Mutating a nanobody against a bacterial NifU domain

The target is a bacterial NIF system FeS cluster assembly NifU N-terminal domain-containing protein: MTVDDLGLYQELLLDHYKNPRHYGALDNPTFISEEYNPSCGDKIELYAIISDSIIRKIGFVSEGCIISKSVASILAEKAVGTSVAQALSWDKNTILSWLNNINLGPTRLRCALMALEALQAGLKKC

The starting binder is a nanobody (VHH), numbered sequentially along its chain: EVQLVESGGGLVQAGGSLRLSCVASGITLKNNQLAWYRQPPGNERDWVATIEDDEIHYADSVKGRFTVSRDNAKNTLYLQMNSLEPEDTATYYCWDKDNDIWGQGTLVTVSS

Computed backbone of the complex, before any changes:
Amino acid sequence: MTVDDLGLYQELLLDHYKNPRHYGALDNPTFISEEYNPSCGDKIELYAIISDSIIRKIGFVSEGCIISKSVASILAEKAVGTSVAQALSWDKNTILSWLNNINLGPTRLRCALMALEALQAGLKKC
Amino acid sequence: EVQLVESGGGLVQAGGSLRLSCVASGITLKNNQLAWYRQPPGNERDWVATIEDDEIHYADSVKGRFTVSRDNAKNTLYLQMNSLEPEDTATYYCWDKDNDIWGQGTLVTVSS
């Protein structure tokens, strides 16, 4: 499915795809975390700086579909200033709520969760 | 229709105190993740404090001097700033992270 198939949130997803927030690597990150989706070849590399148990900075680089990049951008924006504990509590329903609970099929849902999985994997190693 | 409005900024001498308010309209602040950020002149926006599930987290630079509170009846987030230093000079913003809405900011100037 394309961004056009998502209807209600087309403008939000396109904005984050074209103007991704916090895109790029960070110098001296607390961690770097990678996720791959072998079904479609999508990948994300996520950088974070953690201090005072707060996510201070996020960076990411991605290759793949509109959904994975757009949600990574939305997540990056939400994650800055968020506590490690709160970010670890985020789940599928959290991601979907940011997208106004749009109905994603299983393939797009996997793309939508990649950035969260990358973030939480890195936070667990801290 | 939906907005956050900060107030309470102004000019204060070092060592002084100010209380900032962030009043929400069109949304309810209760149970939301809320934060204070500040932007010093010529610098990037920097994190000050976060309230999540009634837990409050502060940046090291403000711990012991700043206090966050929320008045649900007034739909208002507060930042009490004590023992102000010239380095605290900045435009202060409140942020509702759940709704991704920022206020317009209120300027605090601390003179030596």

Every structure and binding outcome here comes from computation, not experiment.

Does D98P, in CDR3, give stronger predicted binding than the starting nanobody?

Result: Yes, and this candidate becomes the reference. The binder's Asp98 only grazes target Lys78, and proline makes no lasting contact, but the pose shifts. Binder Glu44 meets target Arg21 and binder Trp47 reaches target Val80 and Gly81, while binder Glu52 leaves target Gln86. The binder's Asp60 and Asp100 also escape the like charges of target Asp52 and Glu77. A stiffer loop and less repulsion may explain the gain.

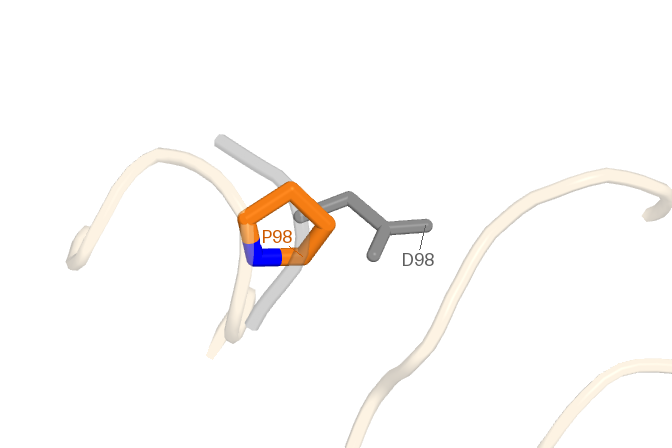
D98P with the old binder overlaid on the new pose, the old side chain gray and the new orange; target residues, blue in close-ups, are too distant to appear. Each close-up shows one of several predicted models, with close polar atoms joined by dashes; the text goes by what most predictions agree on, which may be fewer bonds.

Should we worry that Q33D + E52I + D53G + Y58H might wreck binding?

Result: No, binding is predicted to improve, and all four mutations carry forward. In CDR1, Gln33 hydrogen-bonds to target Gln86, whereas Asp33 only brushes Ser83 and Gln86. In CDR2, Ile52 trades glutamate's hydrogen bond to target Ser83 for light contact with Ile54 and Ser83. Position 53 still has no stable contact, and position 58 keeps its backbone bond to target Arg56. Binder Lys63 no longer sits near Arg56, perhaps easing repulsion, but no single mutation can take the credit.

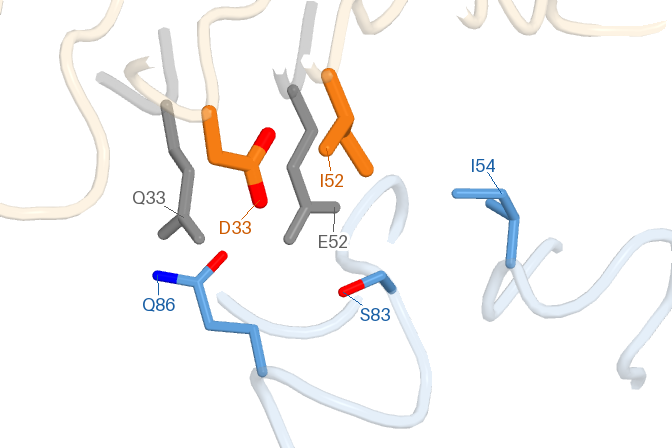
Q33D and E52I beside target Ile54, Ser83 and Gln86.

Is H58F harmful or helpful to the complex?

Result: Neither; it is predicted to be roughly neutral, so His58 stays. Both residues hydrogen-bond to target Arg56 through their backbone, which probably makes the choice of ring unimportant.

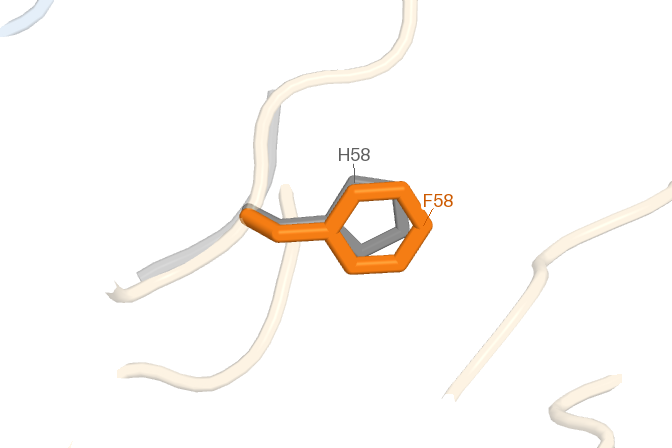
H58F, with no target residue near enough to draw.

Does D33T bring about stronger binding than that of the reference?

Result: No, predicted binding weakens sharply, and Asp33 is kept. With threonine, the complex cannot be modelled reliably. The aspartate's faint contacts with target Ser83 and Gln86 do not explain so large an effect.

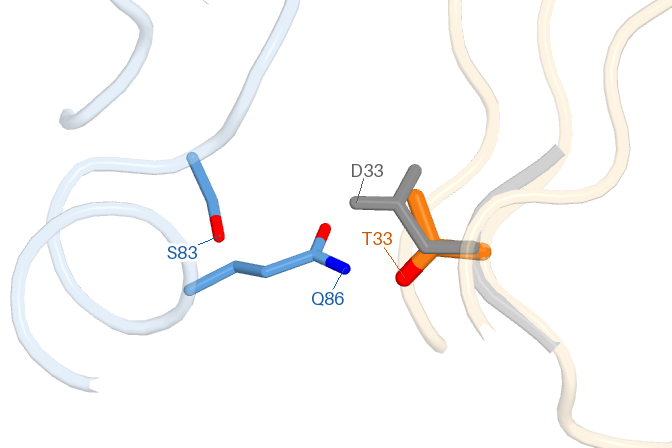
D33T overlaid on the reference pose, near target Ser83 and Gln86.

Is there reason to fear that T50P, in CDR2, will spoil binding?

Result: Yes, binding is predicted to be much worse, and the mutation is dropped. Binder Thr50 hydrogen-bonds to the backbone of Gly81 in a target loop, whereas the proline candidate finds no convincing pose. Proline lacks the hydroxyl and may also distort the binder's backbone.

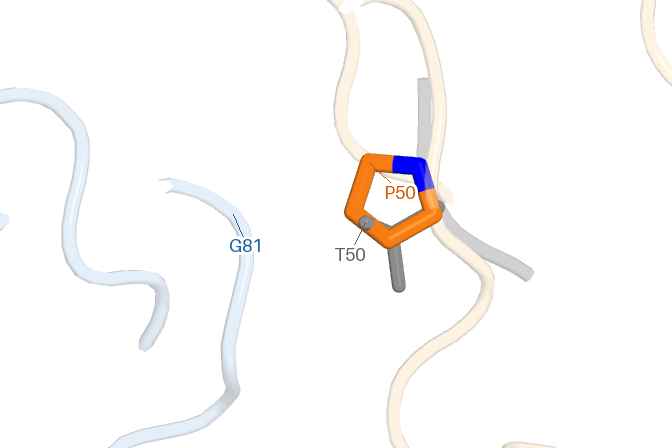
T50P overlaid on the reference pose, near target Gly81.

Does W95D, in CDR3, help or harm the complex?

Result: It helps greatly in the prediction, giving a new reference. Trp95 lies against target Lys78, while Asp95 has no persistent contact. Elsewhere, binder Asp33 gains a hydrogen bond to target Ser83, and binder Thr50 and Ile52 settle against target Ile54. The binder's Glu44 and Lys97 lose bonds to the backbone of target His22 and Gly81, respectively. Removing the bulky ring may let the nanobody seat better, and a negative charge may suit the nearby lysine.

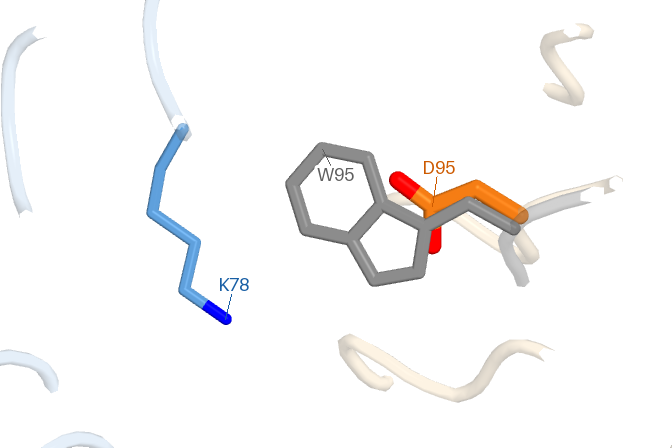
W95D beside target Lys78.

Does I52T strengthen binding?

Result: No; predicted binding about matches the reference, which keeps Ile52. The binder's isoleucine rests against Ile54 on a target strand, whereas threonine only skims Ile54 and Ser83. That hydrophobic contact therefore seems to contribute little.

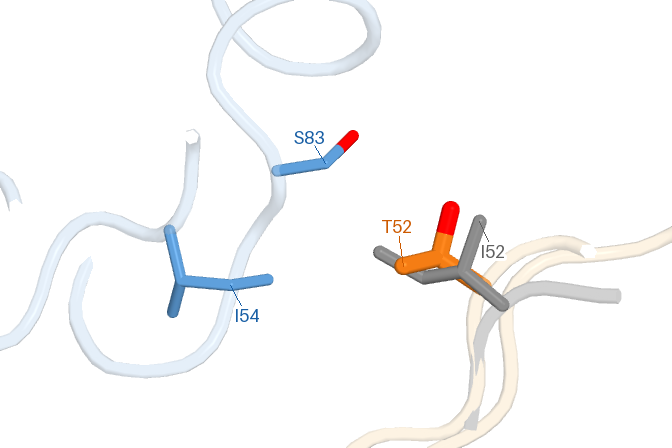
I52T beside target Ile54 and Ser83.

Should we be concerned about restoring the original aspartate with P98D?

Result: Yes, binding is predicted to worsen, so Pro98 remains. Either residue makes only glancing contact with target Gln86. With aspartate, binder Glu44 regains its bond to target His22, but binder Asp33 loses its bond to Ser83, and binder Thr50 and Ile52 come away from target Ile54. These distant changes suggest that proline works through loop shape and the overall pose.

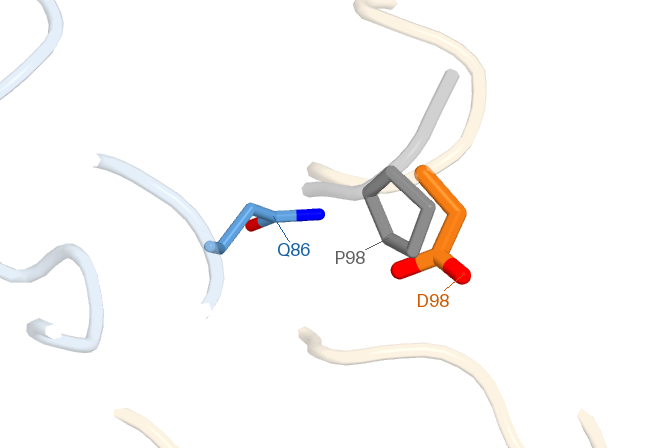
P98D beside target Gln86.

Is D33F helpful or harmful?

Result: Very harmful, according to the prediction, and it is discarded. Binder Asp33 now hydrogen-bonds to target Ser83, and phenylalanine leaves no dependable pose. Its ring cannot make that bond, but polar threonine also fails here, so aspartate's particular shape or charge may matter.

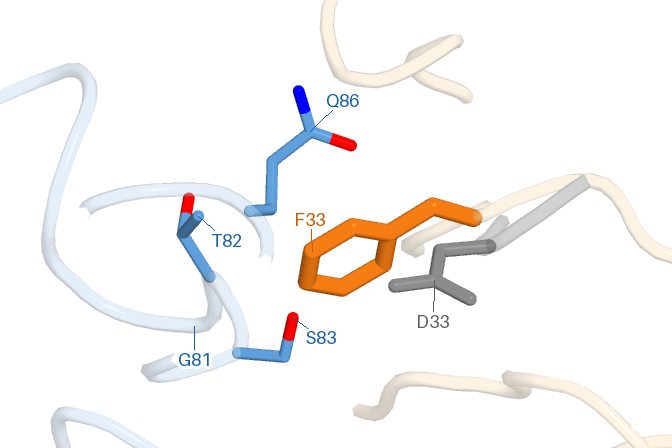
D33F overlaid on the reference pose, near target Gly81, Thr82, Ser83 and Gln86.

Does T50I produce stronger binding than the reference?

Result: No, predicted binding falls steeply, and Thr50 stays. The binder's threonine both touches target Ile54 and bonds to the Gly81 backbone. Isoleucine could in principle suit a hydrophobic neighbour, yet no reliable pose emerges. As with proline, the missing hydroxyl is a likely cause.

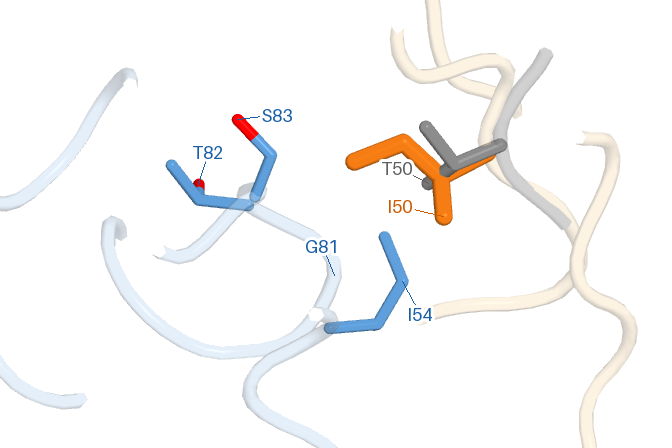
T50I overlaid on the reference pose, near target Ile54, Gly81, Thr82 and Ser83.

Might T50V damage binding?

Result: Yes, a large loss is predicted, and the reference is unchanged. Valine is nearly threonine's shape, with a methyl replacing the hydroxyl. It touches target Gly81 but loses the hydrogen bond and the Ile54 contact, and binder Asp33 loses its bond to Ser83. New contacts from binder Glu44 and Arg45 to target His22, and from binder Trp47 to target Arg56, do not compensate. This points more directly to the hydroxyl.

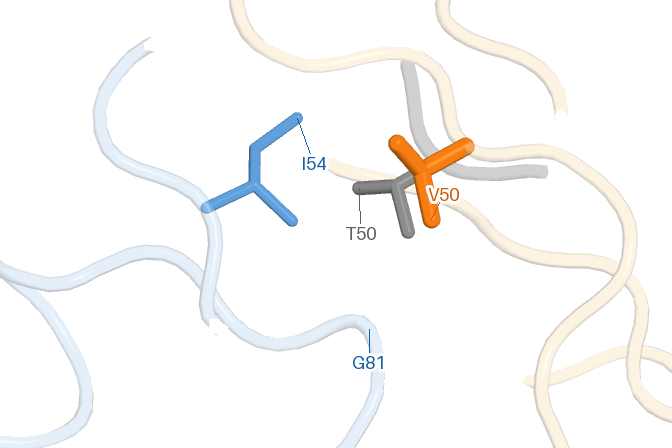
T50V beside target Ile54 and Gly81.

Is H58D + D100S harmful or helpful to the complex?

Result: Helpful, by prediction, and the pair enters the reference. Asp58 retains the backbone bond to target Arg56. In CDR3, Ser100 gives up aspartate's salt bridge with target Lys78, but bonds through its backbone to Lys78 and target Trp98 and nestles against that tryptophan. Binder Tyr37 gains a bond to the Lys78 backbone, and binder Lys97 reaches target Gln86 and Trp90, although binder Thr50 and Ile52 loosen from Ile54. A small serine may let the loop approach the target's helices, but neither mutation is tested alone.

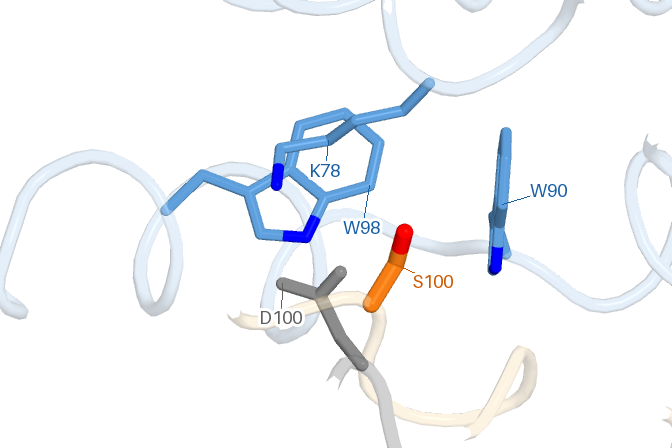
D100S beside target Lys78, Trp90 and Trp98.

Does D33N + D58N + P98G + I101W bring about stronger binding?

Result: No, predicted binding is far weaker, and none is kept. Asn33 bonds to target Gln86 instead of Ser83, while Asn58 preserves the backbone bond to Arg56. Gly98 exchanges proline's Gln86 contact for a backbone bond to target Trp98. Where Ile101 makes only light contacts, Trp101 presses against target Leu12, Ile74, Lys78 and Trp98. Binder Asp95 gains a salt bridge with Lys78, but binder Asp60 loses one with Arg56, and binder Asn99 and Ser100 lose their backbone bonds to target Trp98. Added contact evidently need not mean a better fit, though the blame cannot be assigned to one mutation.

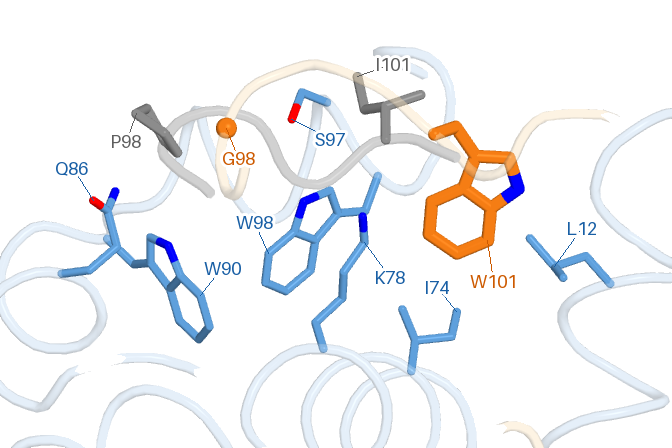
I101W and P98G among target residues including Leu12, Ile74, Lys78, Gln86 and Trp98.

Is A59R, in CDR2, cause for worry?

Result: Yes, binding is expected to weaken, so Ala59 is retained. The alanine just reaches target Arg56, while arginine makes no consistent contact and neighbouring Asp60 loses its salt bridge with Arg56. The added positive charge may repel the target's arginine or compete for the binder's aspartate.

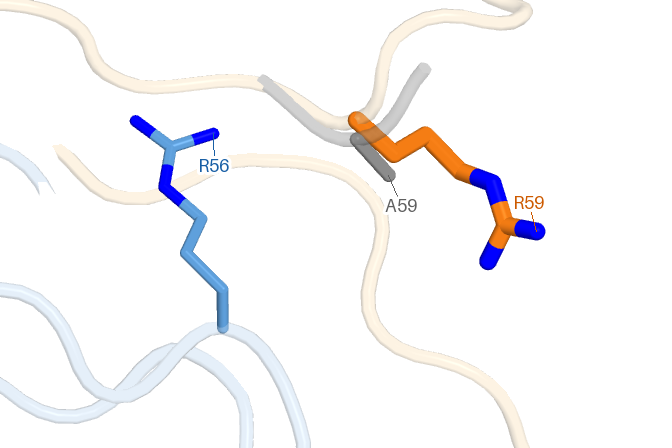
A59R beside target Arg56.

Does P98N harm or help?

Result: It is predicted to harm the complex and is set aside. Binder Pro98 rests on target Gln86. Asparagine hydrogen-bonds to Gln86 and Trp90, and through its backbone to target Ser97 and Trp98, while binder Arg45 gains a salt bridge with target Glu77. However, binder Asp60 loses its bridge to Arg56, and binder Asn99 and Ser100 lose their bonds to target Trp98. Proline's rigidity may be worth more than the added bonds.

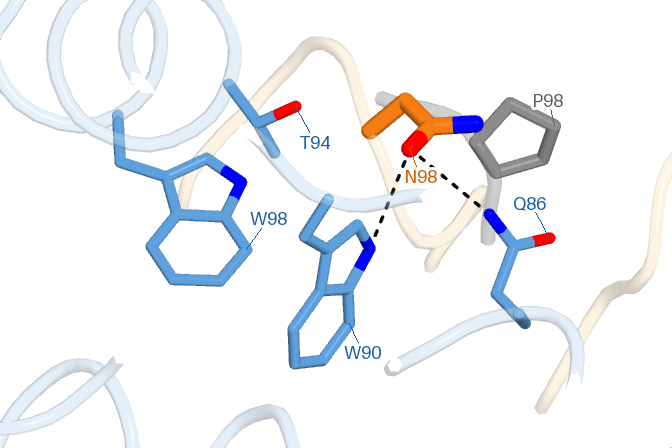
P98N beside target Gln86, Trp90, Thr94 and Trp98.

Does P98E yield stronger binding than the reference?

Result: No, predicted binding drops substantially, and proline stays. Glutamate hydrogen-bonds to target Gln86, binder Asp95 pairs with Lys78, and binder Trp102 bonds to Glu77. Yet binder Ser100 loses its hold on target Trp98, and the bridge from binder Asp60 to Arg56 breaks again. Once more, replacing proline seems to unsettle contacts well beyond its own.

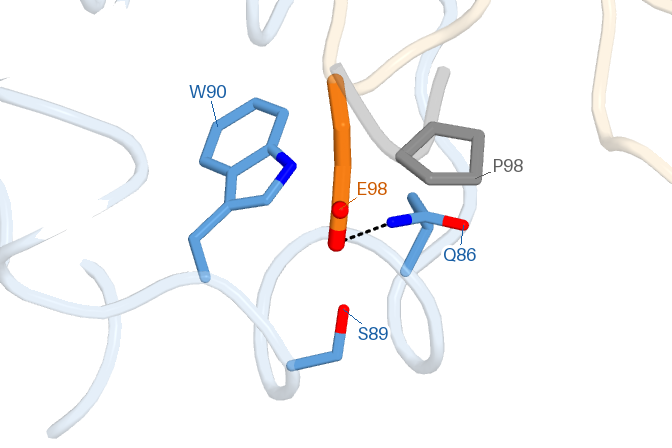
P98E beside target Gln86, Ser89 and Trp90.

Should we worry about T50V in the present reference?

Result: Yes, binding is again predicted to worsen, though less severely, and Thr50 is kept. Valine touches target Gly81 without bonding to it. Binder Glu44 gains bonds to target His22, but the binder's Asp60, Lys97 and Pro98 lose their links to Arg56, Trp90 and Gln86, respectively. The hydroxyl appears to matter in both backgrounds.

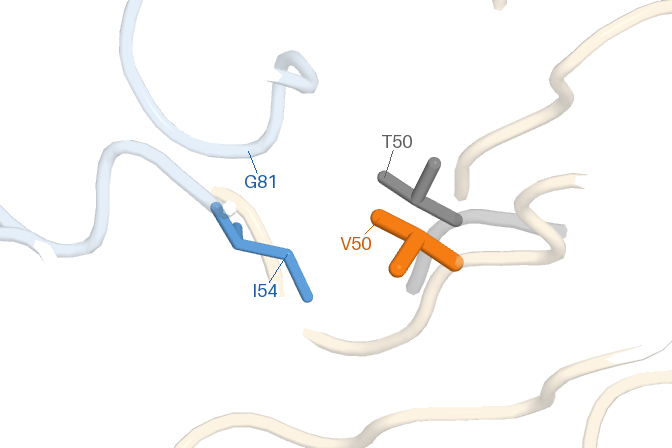
T50V in this reference, beside target Ile54 and Gly81.

Is T50D + I52R helpful or harmful?

Result: Strongly harmful in the prediction, so neither carries forward. Charged side chains replace binder Thr50, with its bond to target Gly81, and binder Ile52, which lightly touches Ile54 and Ser83. No trustworthy pose results. Losing Thr50 could be enough, but the arginine's share is unknown.

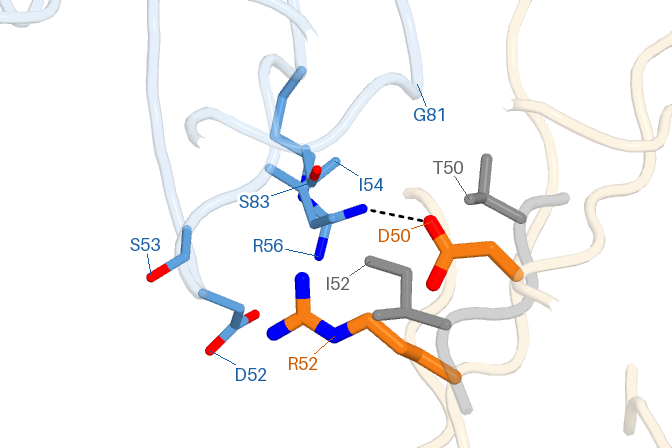
T50D and I52R overlaid on the reference pose, near target residues including Ile54, Arg56, Gly81 and Ser83.

Does I52W bring about stronger binding?

Result: No, predicted binding weakens, and Ile52 stays. Tryptophan lies against target Ser53, Ile54 and Ser83, making fuller contact than isoleucine. Across the interface, however, binder Lys97 and Asn99 lose their backbone bonds to target Trp90 and Trp98. The bulk may tilt CDR3 away from the target.

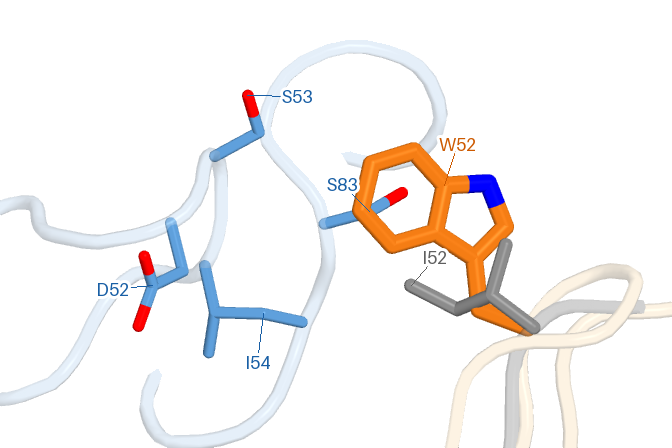
I52W beside target Asp52, Ser53, Ile54 and Ser83.

The best design overall carries Q33D + E52I + D53G + Y58D + W95D + D98P + D100S. It has a confidently modelled interface and is predicted to bind far better than the start.

Its sequence is: EVQLVESGGGLVQAGGSLRLSCVASGITLKNNDLAWYRQPPGNERDWVATIIGDEIHDADSVKGRFTVSRDNAKNTLYLQMNSLEPEDTATYYCDDKPNSIWGQGTLVTVSS

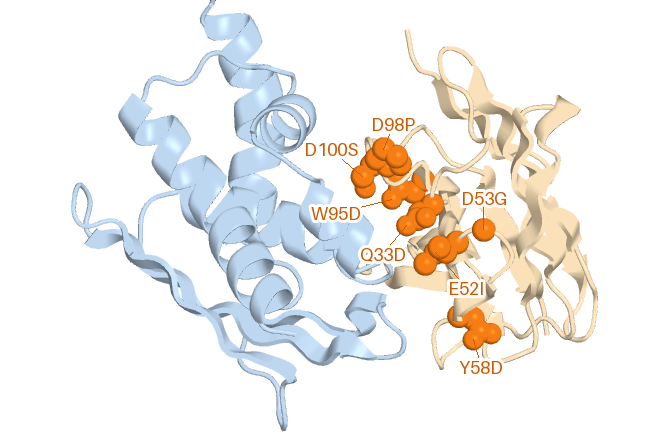
The final complex, with the target pale blue, the binder pale orange and side chains that differ from the start as orange spheres.

Against this target, the predictions favor specific polar partners for the loop from Val80 to Ser83: binder Thr50 for the Gly81 backbone and Asp33 for Ser83, supported by Tyr37 and Lys97. On the target strand bearing Ile54 and Arg56, they favor the binder's aromatic Trp47, its His57 and an acidic Asp60. Position 58 bonds through its backbone and tolerates different side chains, while position 52 accepts a modest isoleucine or threonine.

In CDR3, the predictions favor aspartate over tryptophan at 95 and a rigid proline at 98. The backbone of binder Asn99 and Ser100 then meets target Trp98, with binder Trp102 against Glu77 and Lys78. They argue against replacing Thr50 or Pro98, against threonine or phenylalanine at 33, against tryptophan at 52 and against arginine at 59. Above all, they disfavor new local contacts that come at the cost of the salt bridge to Arg56 or the backbone bonds to the target's Trp98.